A minibinder for bacterial SsrA-binding protein

Target, SsrA-binding protein: MTPSKPRPKKAGRSSPSSRGPAQKPAERILSVARNRRAQFEYEVVDSVEAGMVLTGTEVKSLRDGKVQLVDAYATCEHGVATLHHAHIAEYGNGTYANHDPVRSRRLLLHRTEIDRLARKTAEKGFTLIPLEIYFKGPRAKVKLGLCRGKDVRDKRDTIRARDERRAALREARGDG

Starting binder, 79 residues: MSEKRLFYYKDFYYNNMMEKYSEQGLSNDEIMRRTDALLERIDEMNSDEMLALVAEAEKEDPGYLKELLDFVEMMEEME

Folding the sequences together gives this model.
Amino acid sequence: MTPSKPRPKKAGRSSPSSRGPAQKPAERILSVARNRRAQFEYEVVDSVEAGMVLTGTEVKSLRDGKVQLVDAYATCEHGVATLHHAHIAEYGNGTYANHDPVRSRRLLLHRTEIDRLARKTAEKGFTLIPLEIYFKGPRAKVKLGLCRGKDVRDKRDTIRARDERRAALREARGDG
Amino acid sequence: MSEKRLFYYKDFYYNNMMEKYSEQGLSNDEIMRRTDALLERIDEMNSDEMLALVAEAEKEDPGYLKELLDFVEMMEEME
């Protein structure tokens, strides 16, 4: 808080704000999924909202609630935030190029937030976990938790083992 | 078209454009800036303007309209 505050001390009301346009009266928040297991297994130290870059078939599946977050985590590296292993089911019609259910997905955060989270997750014991997915109008959002596990090293080993098993099962299902 | 159906067209168009921006190697801040500007612009569009955008999208990507209509039908069925 500097002496030259960005806000006039009295304006009180509608400031001269070009704040984010996302807070519109028609904005509805539609909850899609919660990662209940993560909130049970982790201590959530902080949280941040991020956008998600999705394909059209992923948006359809998300709107239909076909998402699982149990194995998902996020990384912030080299100025890029990425969501890994969130399972968004293929859209049921299967008529056009569908998506890979577990592909990594780009997250939309301001660079300063990415840098901060990268710093925090470089500390031992911290992991970024998606806690909730929801829509604000057409915008798909994920609430990322900066989480501290009971033993983060063991958690990473468990996730890695699941990744290897899922990759094997996925190859078996994909090739059938 | 109805106000709700118009929203579904805008929803699909917005997310399709976000996907395209992401494929262009743009930074996060640039994608966010473009998608914010896009949303503000299309929020003001009426049905005729939105249909014109969809027609242009179909020209560039054959099959766009089919995917859009599939999305709209899904959203209407979920009601």

The site has a nonpolar stretch, where target V53 and L108 lie near R106 and the loop carrying L109 and H110. Another part is the turn around G137, P138 and R139, and another is a helix presenting V59, K60, R63 and D64. The starting binder covers this surface with its first, second and fourth helices. All structures here are predicted, and the verdicts on binding are computed from them, not measured.

1. Problem: Binder E19, in the first helix, rests against target T55. What does E19->Q do to the starting design?

Solution: It is predicted to strengthen binding greatly. Q19 lies against target V53 and L54 as well as T55. Elsewhere, binder S22 gains a hydrogen bond to target R106, and binder D29 and F71 settle against target H110 and V59, respectively. Glutamine is about the size of glutamate but uncharged, so it probably pays less to shed water beside this largely nonpolar patch. The mutant becomes the best design so far.

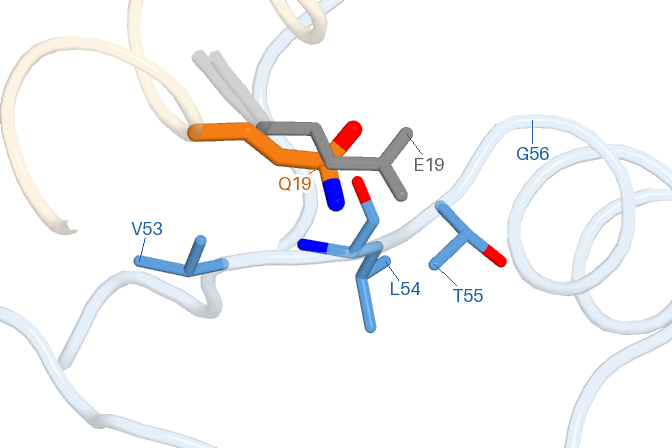
E19->Q beside target V53, L54, T55 and G56, with the old side chain in gray, the new one in orange and target residues in blue. The close-ups each come from a single predicted structure, whose polar contacts are dashed; some don't hold up in repeat predictions, and the text doesn't count them.

2. Problem: Binder N15 only grazes target L54, V59 and P138. Binder N28, in the second helix, hydrogen-bonds to target R106 and the backbone of L107 and L109, and touches L108 and I114. How does a mutant with N15->V and N28->V compare?

Solution: It is a far poorer predicted binder and is set aside. No reliable placement on the target emerges. Valine's side chain cannot form hydrogen bonds, so losing those of N28 is a plausible cause, though N15->V may contribute.

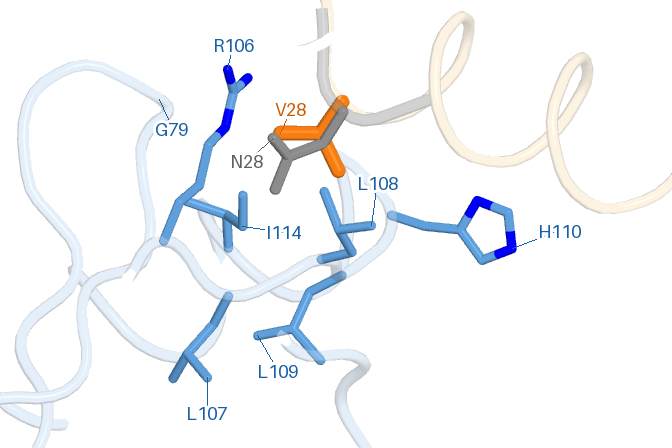
N28->V, overlaid on the earlier pose, with target R106, L107, L108, L109 and I114.

3. Problem: In the first helix, binder D11 forms a salt bridge with target R63, while binder N15 skims target L54, V59 and P138. What follows from D11->M with N15->H?

Solution: The pair is predicted to strengthen binding, and both mutations join the best design so far. M11 lies against target V59, R63, F135 and P138. H15 touches V59 and hydrogen-bonds to the backbone of P138. Nonpolar contact and a backbone bond seem to outweigh the lost salt bridge, but the gain cannot be divided between the two mutations.

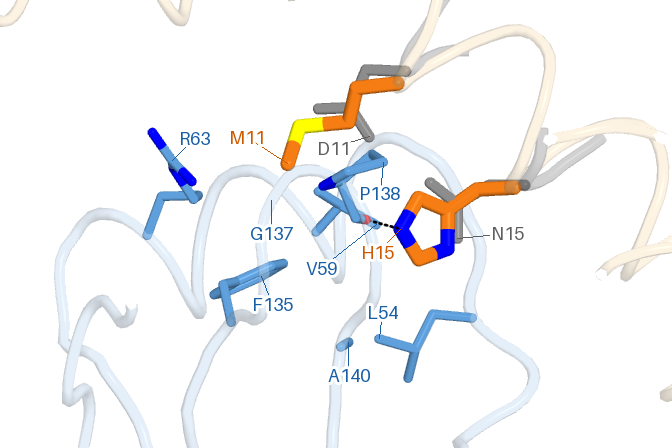
D11->M and N15->H among target V59, R63, F135 and P138.

4. Problem: Binder I31, in the second helix, sits against target L108. What happens with its isomer, in I31->L?

Solution: This mutant is expected to be a much weaker binder, so I31 stays. L31 touches target R106 and L108, but the binder shifts. Binder S22 loses its hydrogen bond to R106, N28 leaves L108 and M11 leaves V59, while binder E67 and F71 pick up target Y96 and K60. Leucine branches farther from the backbone than isoleucine, which suggests that shape matters here as well as nonpolar character.

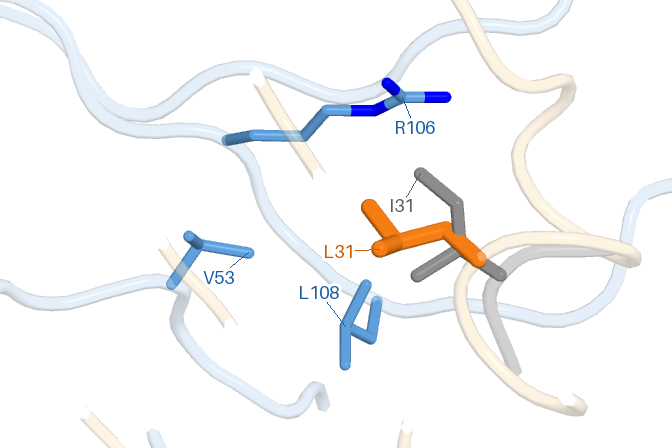
I31->L next to target V53, R106 and L108.

5. Problem: Binder M18, in the first helix, spans target V53 and L108. What is the effect of M18->V?

Solution: Predicted binding is essentially unchanged, and the best design so far keeps M18. The shorter valine still meets V53 but no longer reaches L108. That contact may be dispensable because binder N28, I31 and M32 also cover L108.

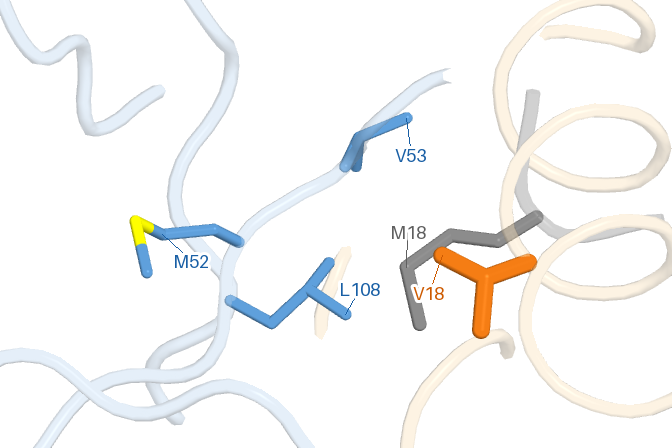
M18->V near target M52, V53 and L108.

6. Problem: Binder I31 contacts target L108, and binder D70, in the fourth helix, contacts target Y96. How do I31->K and D70->G fare together?

Solution: They are predicted to weaken binding severely, and neither is kept. The binder finds no dependable position. Lysine would bring a positive charge beside nonpolar L108 and positive R106, while glycine tends to destabilize a helix. Either could be responsible, although mutant 4 has already shown position 31 to be sensitive.

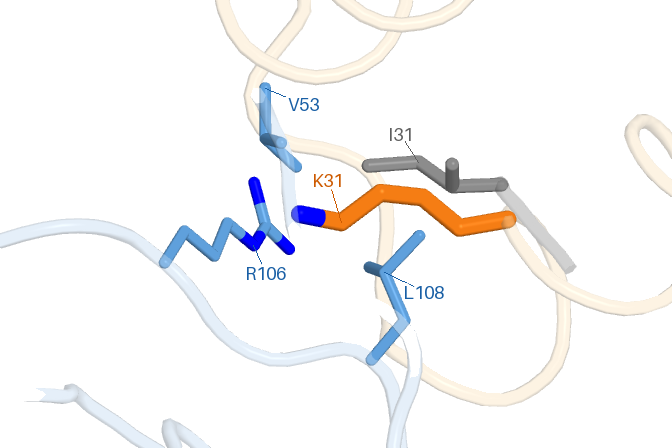
I31->K, overlaid on the earlier pose, with target V53, R106 and L108.

7. Problem: Binder D29, early in the second helix, leans on target H110 and hydrogen-bonds to it and to the backbone of R111. What does D29->Q bring?

Solution: The result is a much poorer predicted binder, and D29 is retained. The complex has no trustworthy arrangement. Aspartate's short, negative side chain probably suits the backbone and basic residues of this loop in a way that the longer, neutral glutamine cannot. Trading an acid for an amide helps at position 19, but it is no general rule.

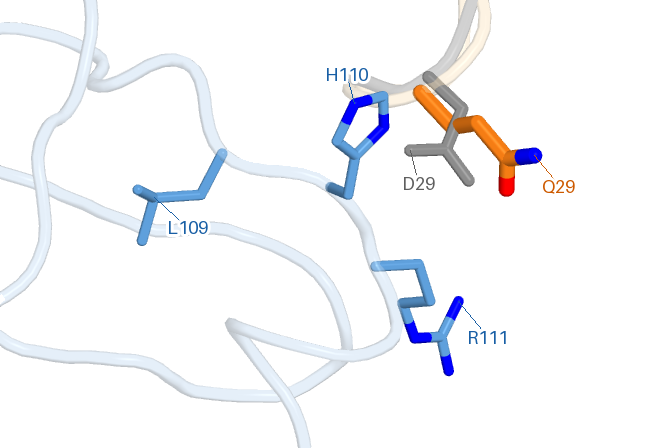
D29->Q, overlaid on the earlier pose, with target L109, H110 and R111.

8. Problem: Binder L39, in the second helix, lies on target P138 and R139. Binder M74, in the fourth, touches target K60, Y91 and Y96. What comes of L39->A with M74->I?

Solution: A much weaker binder is expected, and the mutant is dropped. A39 keeps only R139, and I74 loses Y96. Binder H15 gains contacts with target R139 and A140, but the hydrogen bonds from binder S22 to R106, N28 to the L107 backbone and D29 to H110 disappear. Less bulk against P138 may let the binder tilt and disturb these bonds, though the two mutations are not tested separately.

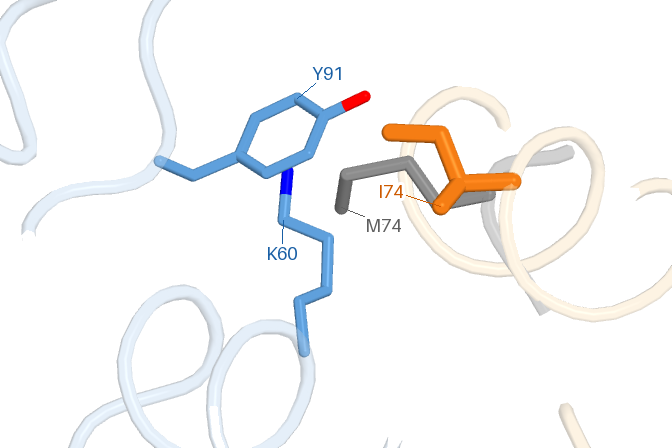
M74->I beside target K60 and Y91, with the old binder overlaid on the new pose.

9. Problem: Binder M78, at the end of the fourth helix, touches target D64. Where does M78->L lead?

Solution: The mutant is about an equal predicted binder, so M78 remains. L78 keeps D64 and also reaches target K60. This edge of the interface appears to accept either nonpolar side chain, and an added contact need not mean a gain.

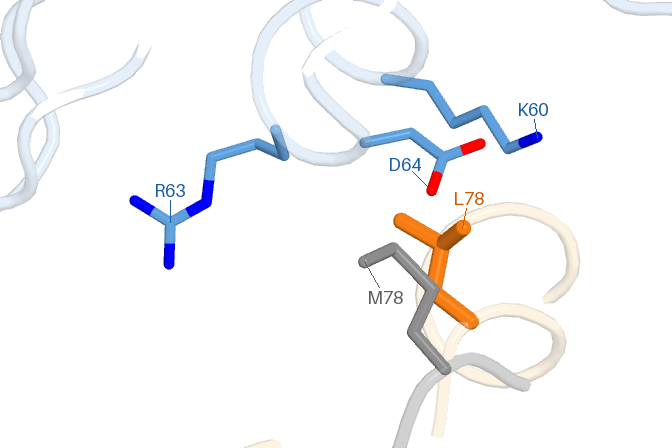
M78->L near target K60, R63 and D64.

10. Problem: Binder Q19 currently touches target V53 and T55, and binder M32, in the second helix, covers target L108, L109 and H110. What is the result of Q19->E with M32->I?

Solution: Binding is predicted to weaken sharply, and both mutations are discarded. No convincing bound structure appears. Q19->E undoes the large gain of mutant 1, making it a likely contributor. Isoleucine may also lack the reach and flexibility of methionine, but its own effect is not isolated.

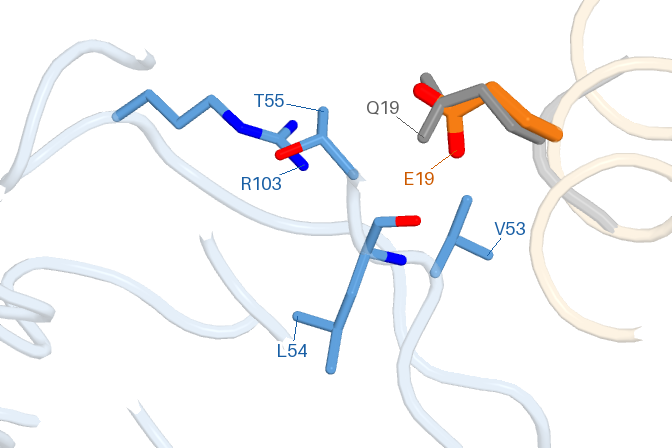
Q19->E, overlaid on the earlier pose, with target V53, L54, T55 and R103.

11. Problem: Binder F7, in the first helix, rests on target G137 and P138, and binder D70 touches target Y96. What do F7->L and D70->E do?

Solution: Together they make a far poorer predicted binder, leaving the best design so far as it is. L7 keeps P138 but loses G137, and E70 gives up Y96 and merely brushes target K60. A flat ring may cover the glycine-proline turn better than leucine does, but the change at position 70 could also account for the loss.

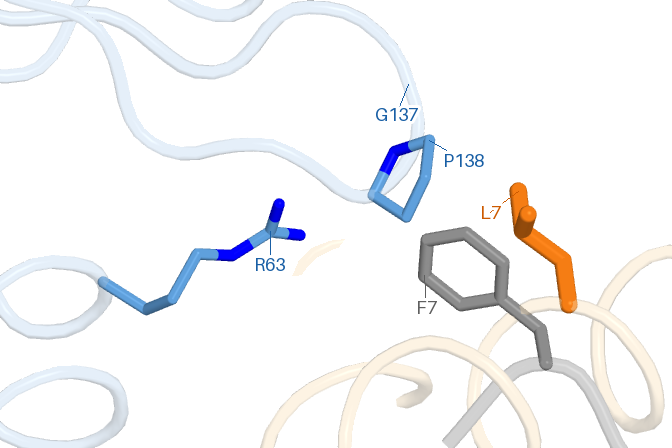
F7->L beside target R63, G137 and P138.

12. Problem: Binder M74 contacts target K60, Y91 and Y96, while binder E79, at the chain's end, has no lasting contact with the target. How does the design respond to M74->E with E79->D?

Solution: It is expected to be a stronger binder, and this mutant becomes the best design so far. E74 still touches K60 and Y91 and forms a salt bridge with K60, while D79 forms one with target R63. Binder F71 gains K60 and M78 gains Y91, whereas M11 loses V59 and R63 and binder E77 loses a hydrogen bond to Y91. Matching acids to this basic helix is the likely benefit, though neither mutation can be credited alone.

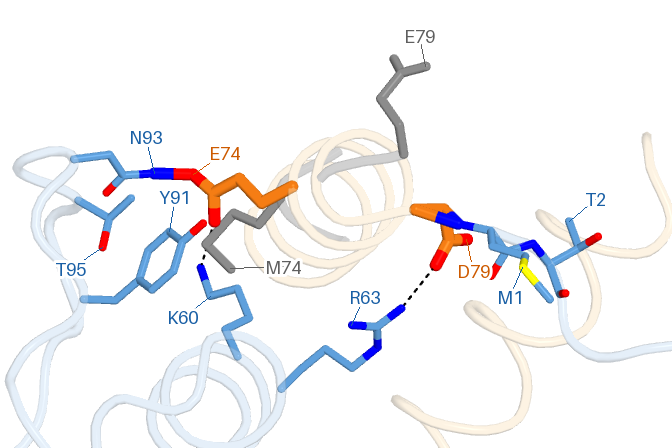
M74->E and E79->D with target K60, R63 and Y91.

13. Problem: Binder D29 hydrogen-bonds to target H110 and the backbone of R111. Binder F71, in the fourth helix, lies on target G56, V59 and K60. What about D29->Q with F71->Y?

Solution: The combination is predicted to weaken binding greatly and is not carried forward. The binder's placement is again uncertain. D29->Q does this by itself in mutant 7, so little can be learned about tyrosine at position 71.

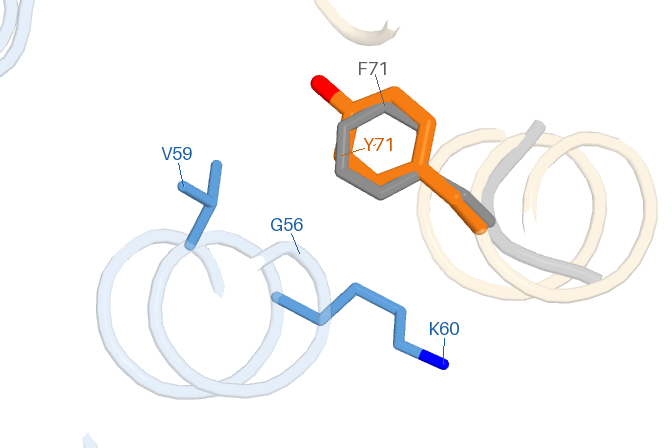
F71->Y, overlaid on the earlier pose, with target G56, V59 and K60.

14. Problem: Binder E3, early in the first helix, makes no consistent target contact, and binder M18 touches target V53 and L108. What changes with E3->F and M18->L?

Solution: Predicted binding stays about level, and neither mutation is adopted. F3 makes no stable contact either, and L18 keeps both V53 and L108, although binder F71 slips off target G56. Together with mutant 5, this suggests that position 18 accepts several nonpolar shapes.

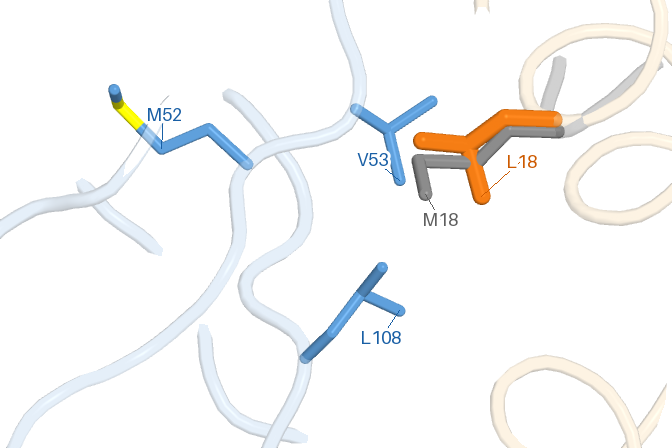
M18->L near target M52, V53 and L108.

15. Problem: Binder E49 and A57 sit in the third helix, with no persistent contact with the target. What do E49->Q and A57->M produce?

Solution: The mutant is expected to bind about as well as the best design so far, which stands. Neither Q49 nor M57 engages the target, probably because this helix lies outside the interface.

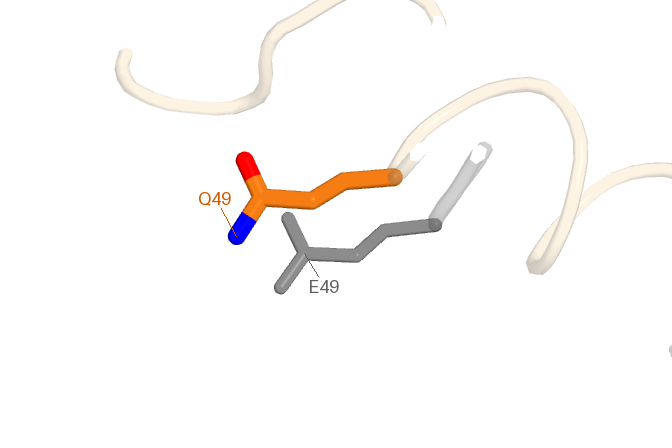
E49->Q, with no target residue near enough to be drawn.

The best design overall is mutant 12, which carries D11->M, N15->H, E19->Q, M74->E and E79->D. It is a far better predicted binder than the start, and its interface is modelled with confidence.

Final binder: MSEKRLFYYKMFYYHNMMQKYSEQGLSNDEIMRRTDALLERIDEMNSDEMLALVAEAEKEDPGYLKELLDFVEEMEEMD

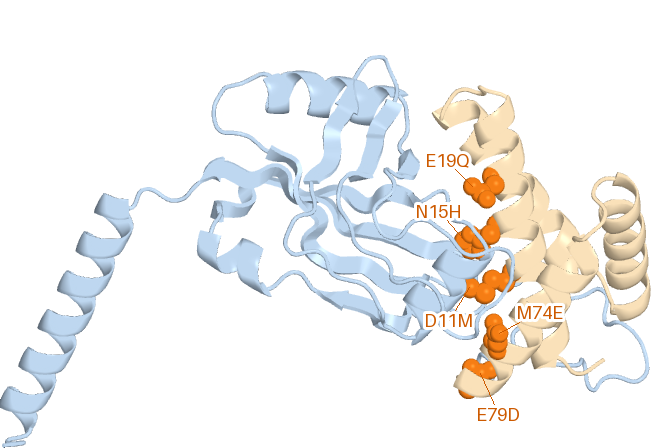
The final complex, with the target in pale blue, the binder in pale orange and side chains that differ from the start as orange spheres.

What does this target want from a binder? Along target R106 to R111, the predictions favor short hydrogen-bonding side chains at binder S22, N28 and D29, with I31 and M32 giving nonpolar cover to L108. Beside target V53 to T55, they favor neutral Q19 and allow methionine, valine or leucine at position 18. Around target P138, they favor bulky nonpolar F7, M11 and L39, plus the backbone hydrogen bond of H15, with binder D36 pairing with R139. On the basic helix, they favor acidic E74 and D79 facing target K60 and R63, beside nonpolar F71, M75 and either methionine or leucine at position 78. Several of these preferences rest on paired mutations or on modelled contacts alone.

The predictions argue most directly against glutamate at binder position 19, glutamine at 29 and leucine at 31. Less certainly, they discourage removing the amide at 28, placing a charge at 31, replacing M32 or D70, and shrinking F7 or L39.